# Designing a minibinder for adenosylcobinamide kinase

The target is adenosylcobinamide kinase from Bacillota.

Target sequence: MGKGHLILVTGAARSGKSSYAEYLANLASEEVAYLATAQALDEEMEERIRLHTERRSHTWQTFEEPFNPGKVILNHYREYKVWLLDCITLLVANHLLSKVQPQDAVFISTEIEEFITREIENLINVVHTTDITLIAVTNEVGWGLVPPDPLSRAYRDIVGRANQKLAQAADDVYLVTVGIPMKLKSAANGSGS

Starting binder sequence: SEIDEIFEKAQKLFKKIKKLLDDDDVDDDDLKEAYNLLKQAYEKLEKFLKDSKFFEPQKALIKIYLKAVDEYMDEVKKKLN

Predicted starting complex, target first:
Amino acid sequence: MGKGHLILVTGAARSGKSSYAEYLANLASEEVAYLATAQALDEEMEERIRLHTERRSHTWQTFEEPFNPGKVILNHYREYKVWLLDCITLLVANHLLSKVQPQDAVFISTEIEEFITREIENLINVVHTTDITLIAVTNEVGWGLVPPDPLSRAYRDIVGRANQKLAQAADDVYLVTVGIPMKLKSAANGSGS
Amino acid sequence: SEIDEIFEKAQKLFKKIKKLLDDDDVDDDDLKEAYNLLKQAYEKLEKFLKDSKFFEPQKALIKIYLKAVDEYMDEVKKKLN
């Protein structure tokens, strides 16, 4: 039985959430596996991957995996005990982009939503059945106005449900806003303090 | 917002083009106009994708809409031939 640790870091775009997740990863280990869920042609993620490589050249290993980060962890968890996944929002988007044709999508099918939920559950199970720490970065969705188009609404709802499932399974949850982390959930460590 | 407006316009355009593609008697001039509107939508969405003010999850949605526009452009082009 594994005793893995799940940390969820959420926030809006430009909130500082990725920087805080990097900070947590560096505190946890000198050897971090960086899991990039963006495809290699995503210019923003390519720049982030390059910056991580340049800044942490001797301690961080990058894995590019748009669809099945749990499988990468299972293949390498003996080598790396701390994983930074950036990000859950793009993982959901990658699955949607591969399966949904917007010209057909007044309605995202239940099968697609259930598939994405199972991928999130698989990731959680990998953490719980291994001895790793996973720091997962995601976006806050649903604070803005309800999107006017059905595809945007479905995407927001799927990401929101994935975030809730991750937060329920997580030992620690951080909300980062305006560069400041707020700890929303923590595991009890029983220090007696 | 600007991006919400283009998504709404794209949805209206998809509905219009679907009707044109289902019409056996559609005028070639209507198909050519539809292709030009799709091309304009494609170009604007591409610009949004490269705009530094848009981040996830908006960029993900832009990519999904770009795929749909490109697919409709192919279908309209096939019907013109």

All structures and binding effects here are model predictions, and experiments might show something different.

## Design 1: A60S/Y65F

A60S/Y65F ranks worse than the starting sequence, which remains the parent. Originally, binder A60 rests against target Y155, while binder Y65 lies on target L151 and hydrogen-bonds to D149. Serine adds polarity at the first site, and phenylalanine lacks the bonding hydroxyl at the second. Either could be costly, but the variant cannot be placed reliably on the target, so its contacts are unknown.

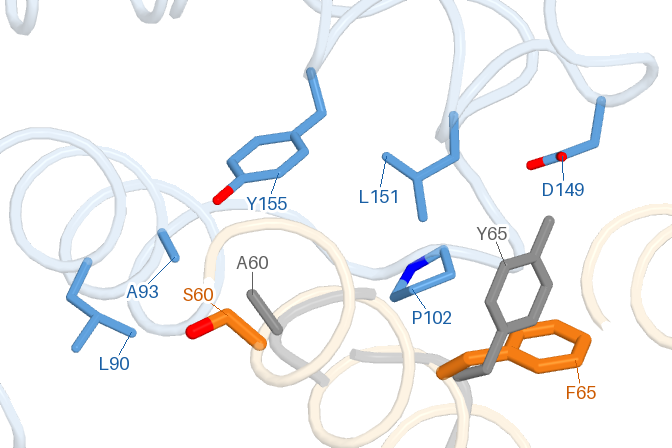
A60S/Y65F laid onto the earlier pose near target A93, D149, L151 and Y155, with old side chains gray, new ones orange and target residues blue. Only one of the repeated predictions is pictured each time, with dashes for its possible hydrogen bonds; a bond that most other predictions lack is treated as absent in the text.

## Design 2: K63R

With K63R, predicted affinity rises. This position on the binder's third helix trades a salt bridge to target D42 for contact with L41. Binder K67 and Y72 also gain hydrogen bonds to the target backbone at V100 and P102, respectively, and binder E56 is no longer close to the like-charged target D42. The longer arginine may help by letting the helix settle differently. This design becomes the parent sequence.

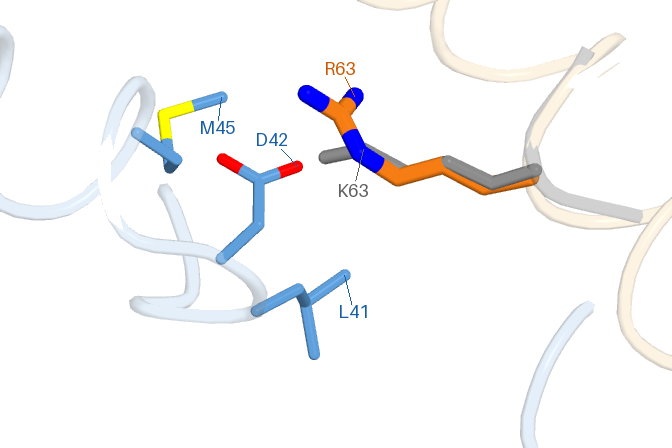
K63R beside target L41, D42 and M45.

## Design 3: E8V/L61T

E8V/L61T leaves predicted affinity about level. On the binder's first helix, valine touches target P148 as glutamate did. Threonine at binder position 61 keeps contact with target S152 but gives up L151 and Y155. Gains elsewhere, including a salt bridge from binder R63 to target E44, may offset the loss. Neither mutation is kept.

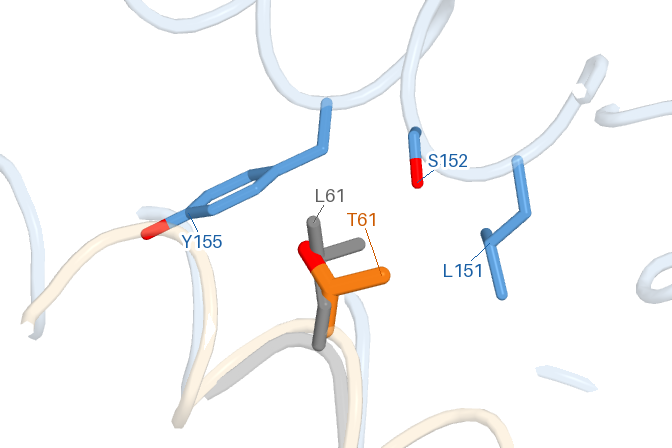
L61T with target L151, S152 and Y155.

## Design 4: E56L/L61V

The E56L/L61V design ranks better. Binder position 56 exchanges a salt bridge with target R48 for nonpolar contact with R48, T89 and L90. Binder V61, though smaller than leucine, still reaches target L151, S152 and Y155. Covering the surface around target L90 with a hydrophobic side chain is a plausible benefit, although the two effects cannot be separated. Both mutations enter the parent sequence.

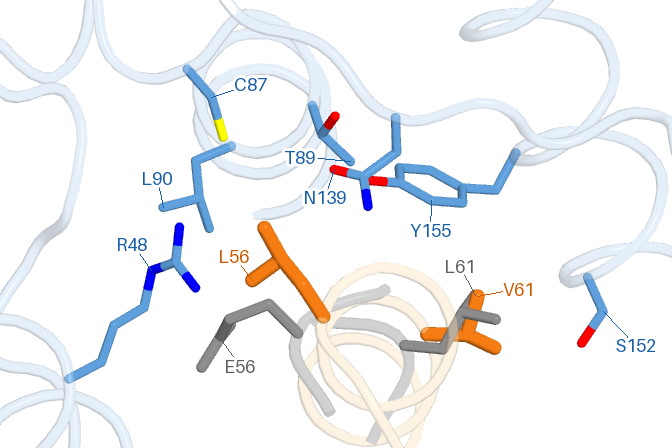
E56L/L61V among target R48, T89, L90, S152 and Y155.

## Design 5: A60I

Predicted affinity falls sharply with A60I. Like alanine, the isoleucine meets target Y155, and it also reaches A93, but binder Q11 on the first helix loses its hold on target V106. The likely explanation is crowding: a branched side chain in a space suited to a methyl group could displace the binder. The parent keeps A60.

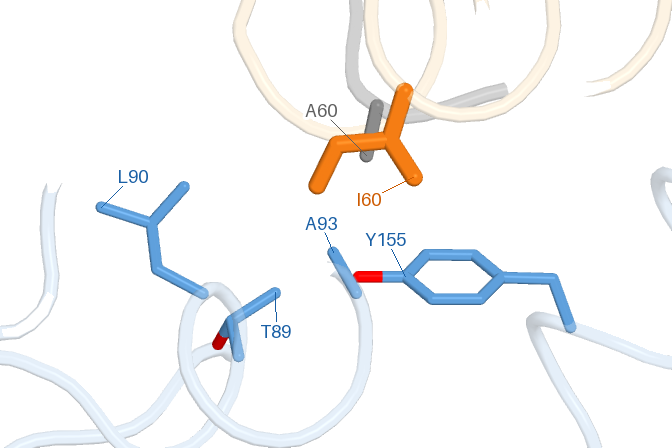
A60I near target T89, L90, A93 and Y155.

## Design 6: P57H/A68I

P57H/A68I raises predicted affinity. Near the start of the binder's third helix, proline touched target N139, whereas histidine lies against V141. Further along, isoleucine makes real contact with target A105, which alanine only grazed. Binder K67 also gains hydrogen bonds to the target backbone at S98 and V100. Both larger side chains may be filling available space, and the pair is carried forward.

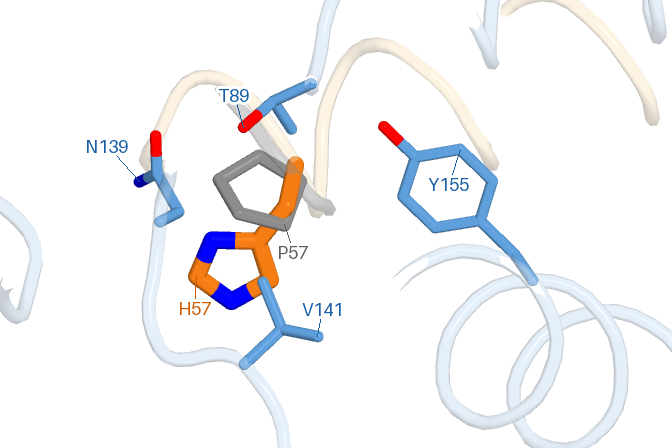
P57H near target T89, N139, V141 and Y155.

## Design 7: F55L/H57K

F55L/H57K ranks about the same as the parent sequence. In the loop before the binder's third helix, F55 lies against target A13 and R14, while leucine merely brushes A13. Lysine at binder position 57 contacts target Y155 in place of V141. Neither ring appears essential here, and the parent is unchanged.

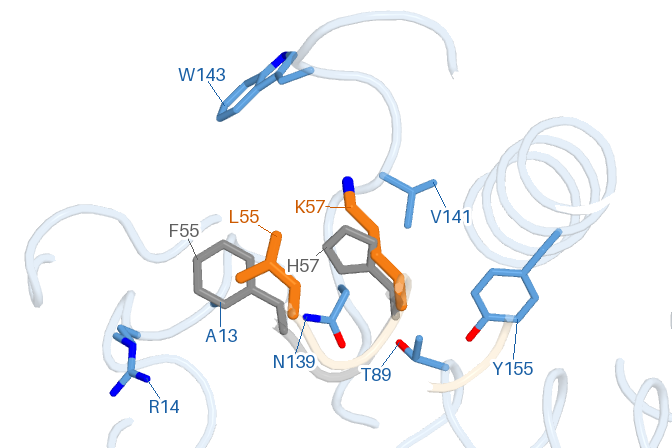
F55L/H57K with target A13, R14, V141 and Y155.

## Design 8: S52P/E75L

Predicted affinity holds steady with S52P/E75L. Binder loop position 52 hardly reaches target R14 as either serine or proline. Leucine at binder position 75 makes fuller contact with target P102 than glutamate did, but this peripheral contact seems to add little. The pair is not adopted.

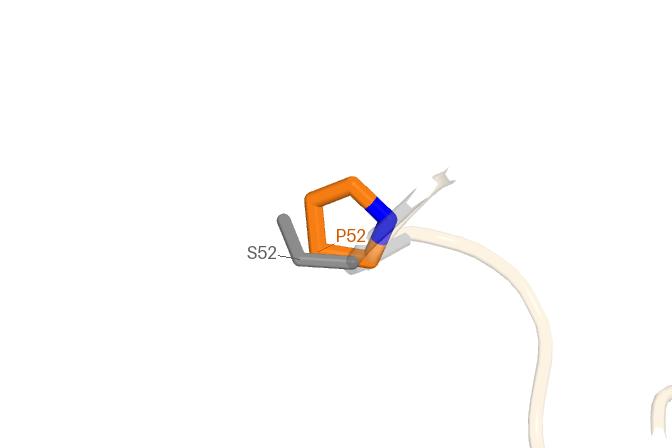
S52P, with no target residue close enough to be drawn.

## Design 9: R63Q/Y72Q

For R63Q/Y72Q, predicted affinity falls. In the current parent, binder R63 forms salt bridges with target D42 and E44 and lies along M45 and L97. Neutral glutamine retains only the L97 contact. At binder position 72, glutamine scarcely reaches target P102, where tyrosine had rested. Lost charge pairing and lost ring contact could both contribute, and the parent keeps R63 and Y72.

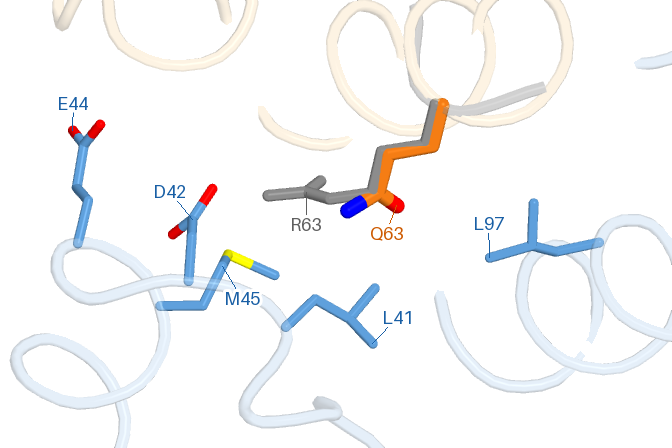
R63Q facing target D42, E44, M45 and L97.

## Design 10: E8T/E71R

E8T/E71R makes little difference to the ranking. Threonine at binder position 8 nearly loses touch with target P148. Arginine at binder position 71 preserves the contact with target P102 and adds a hydrogen bond to Q101. These effects may cancel, or both may be small, since hydrogen bonds at an exposed edge compete with water. The parent sequence stays.

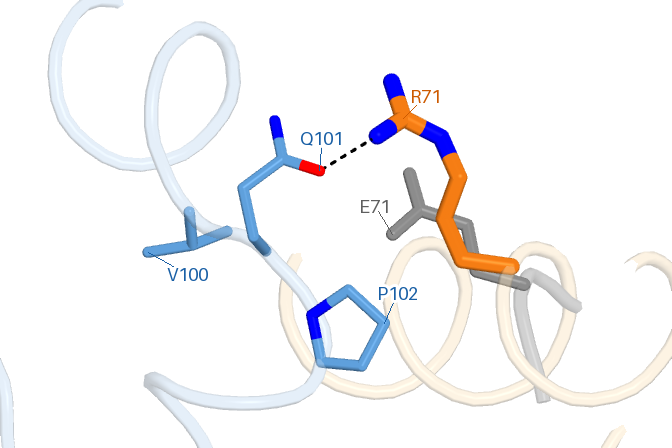
E71R beside target V100, Q101 and P102.

## Design 11: K67W/E71Y

K67W/E71Y ranks worse and is dropped. Binder K67 hydrogen-bonds to the target backbone at L97, S98 and V100, where a helix ends and carbonyl groups suit a positive amine. Tryptophan spreads over target L97, V100, Q101 and P102 but makes none of those bonds. Binder Y71 touches target P102 much as glutamate did. The missing bonds are a likely cost, though binder Q11 and F14 also lose target A105.

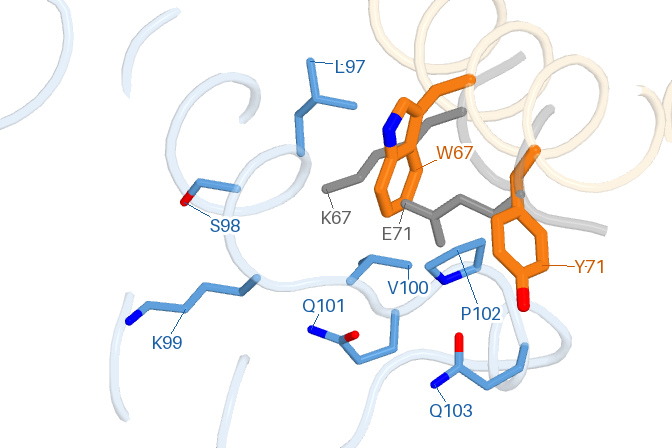
K67W/E71Y along target L97, S98, V100, Q101 and P102.

## Design 12: K67W

On its own, K67W lowers predicted affinity greatly. The ring covers the same target residues as before, the backbone hydrogen bonds again disappear, and binder R63 again leaves target L97. This mutation is therefore enough to cause a loss, suggesting that broader contact cannot replace lysine's polar bonds. Why the double mutant suffers less is unclear from the contacts. K67 stays in the parent.

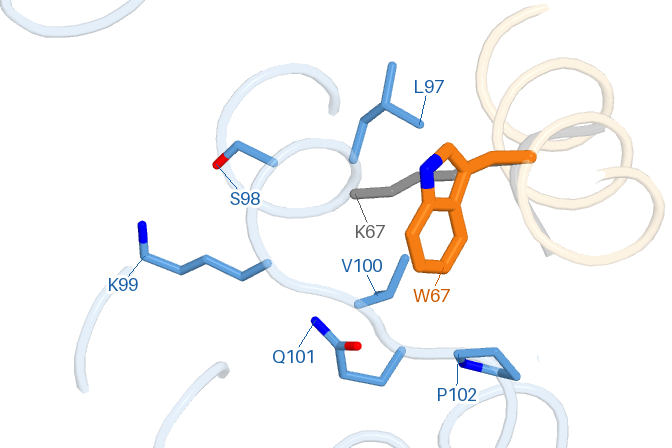
K67W against target L97, S98, V100, Q101 and P102.

## Design 13: F55N/E71R

The ranking is essentially unchanged by F55N/E71R. Asparagine at binder position 55 gives up target A13 and R14 and finds no stable partner, while binder R71 stays against target P102. Nearby, binder H57 gains contact with target N139 and a hydrogen bond to Y155, perhaps compensating for the missing phenyl ring. The parent is retained.

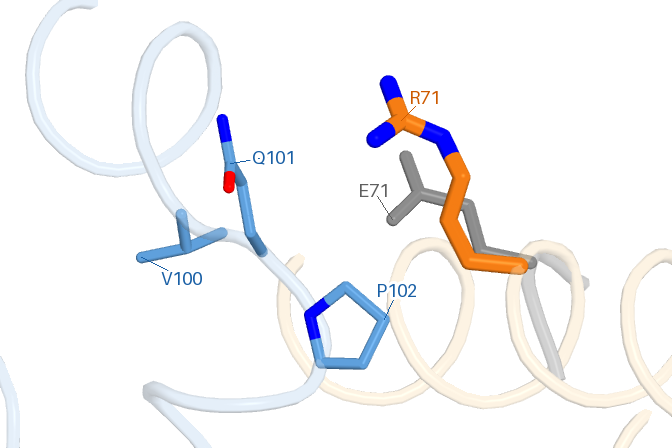
E71R near target V100, Q101 and P102.

## Design 14: R63I/K67Y

R63I/K67Y ranks far worse than the parent sequence. It removes both the binder arginine that pairs with target D42 and E44 and the binder lysine that bonds to the target backbone around S98. No trustworthy binding position emerges, so the new contacts cannot be read. The result fits the earlier losses at these positions, and neither mutation is kept.

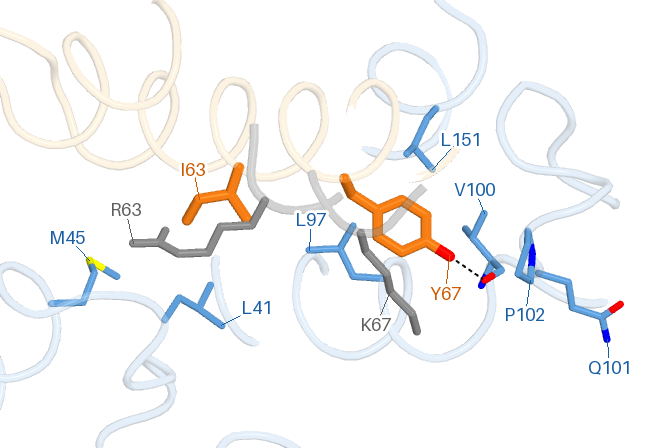
R63I/K67Y with target L41, M45, L97, V100 and P102.

## Design 15: Q11I/L49Y

Predicted affinity drops with Q11I/L49Y. Isoleucine at binder position 11 touches target A105 and P150 but cannot make glutamine's hydrogen bond to the A105 backbone. On the binder's second helix, tyrosine hydrogen-bonds to target D42, which L49 only skimmed. Meanwhile, binder H57, A60 and K67 lose contacts with target V141, Y155 and S98, respectively. The new bond may not repay these disruptions, and the parent stands.

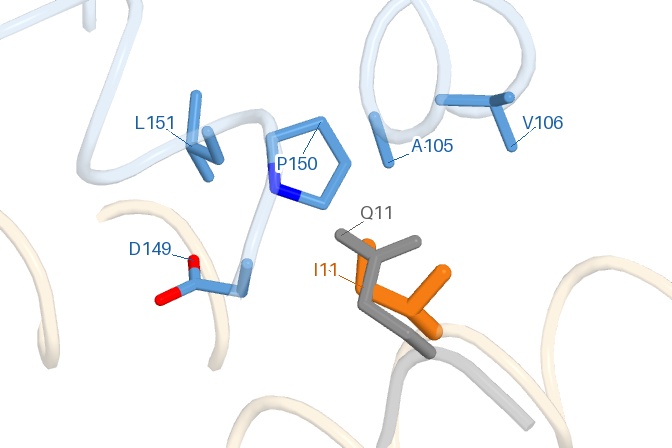
Q11I near target A105, V106 and P150.

## Design 16: Y65F/E75I

Y65F/E75I brings a large fall in predicted affinity and is discarded. Binder F65 still lies against target D149 and L151, but the hydrogen bond to D149 is gone. Binder I75 makes no lasting contact, though glutamate had only grazed target P102. Both designs containing Y65F rank worse, which points to the hydroxyl, although neither tests it alone.

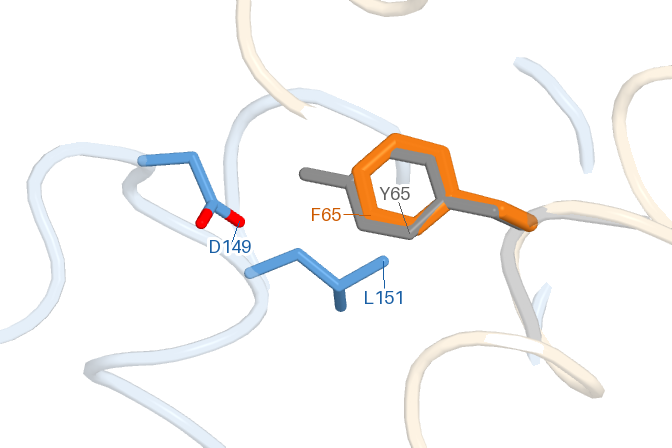
Y65F beside target D149 and L151.

## Design 17: E8M/F55N

E8M/F55N ranks better and becomes the parent sequence. Methionine at binder position 8 extends across target P148 and D149, and removes a negative charge near that aspartate. Binder N55 again has no stable partner, while binder H57 gains contact with target N139 and a hydrogen bond to the E140 backbone. Since F55N was neutral alongside E71R, methionine may be the larger contributor, but it is never tested alone.

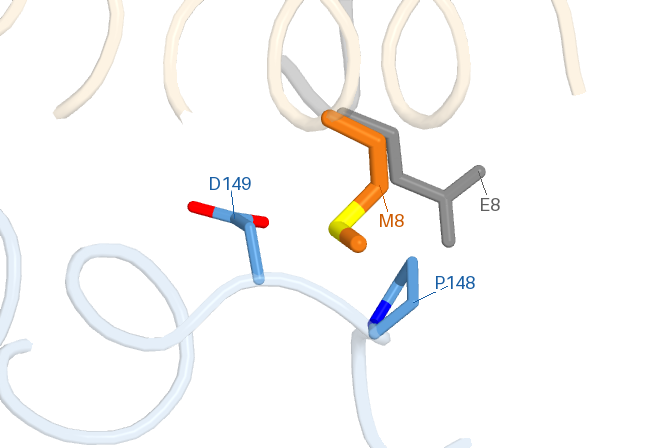
E8M against target P148 and D149.

## Design 18: F7Y/E71L

With F7Y/E71L, predicted affinity falls. Binder Y7 touches target D149 as phenylalanine did, with no added hydrogen bond. Binder L71 reaches target Q101 as well as P102. These local contacts do not explain the decline, but farther away binder L49 loses target D42, and binder K59 and R63 lose contacts with target E44. The parent sequence is kept.

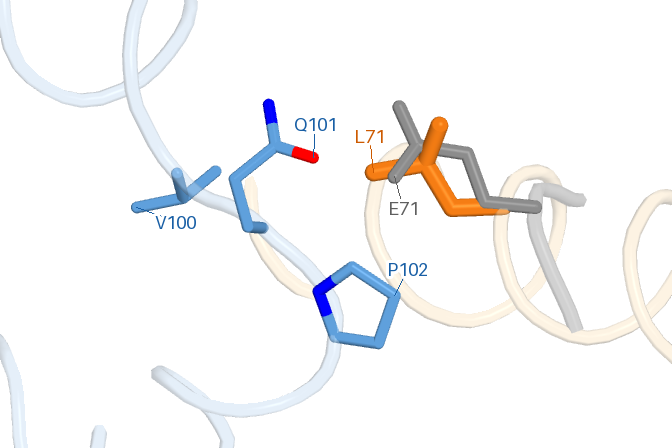
E71L near target V100, Q101 and P102.

## The resulting binder

Design 17 is the best overall. It carries E8M/F55N/E56L/P57H/L61V/K63R/A68I, ranks far better than the starting sequence, and has a confidently predicted interface.

Final binder sequence: SEIDEIFMKAQKLFKKIKKLLDDDDVDDDDLKEAYNLLKQAYEKLEKFLKDSKFNLHQKAVIRIYLKIVDEYMDEVKKKLN

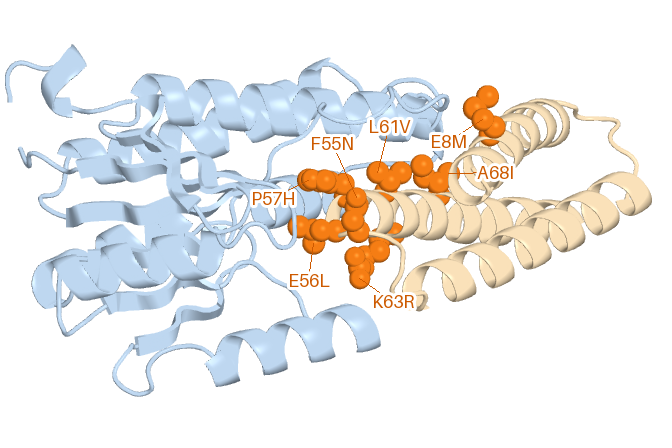
The whole final complex, with the target pale blue, the binder pale orange and the side chains that differ from the start as orange spheres.

## What this target wants from a binder

The binder's third helix carries most of the interface, and the predictions favor keeping its specific polar contacts. These are R63 against the acidic target D42 and E44, K67 against the target backbone at L97, S98 and V100, and probably the Y65 hydroxyl against target D149.

Around them, the predictions favor nonpolar side chains sized to their sites. Binder L56 covers target T89 and L90, the small A60 and V61 meet target Y155, I64 lies between target L97 and L151, and I68 and Y72 reach target P102. Binder H57 fits near target V141, though lysine seems tolerated. On the first helix, the favored arrangement has M8 over target P148 and D149, and Q11 bonded to the target A105 backbone. Several of these preferences rest on paired mutations.

The changes to avoid, by these predictions, are bulk at binder position 60, aromatic rings at 67, and probably loss of the charge at 63 or the hydroxyl at 65. Binder positions 52 and 55 appear permissive, and extra contact from 71 or 75 brings no evident gain.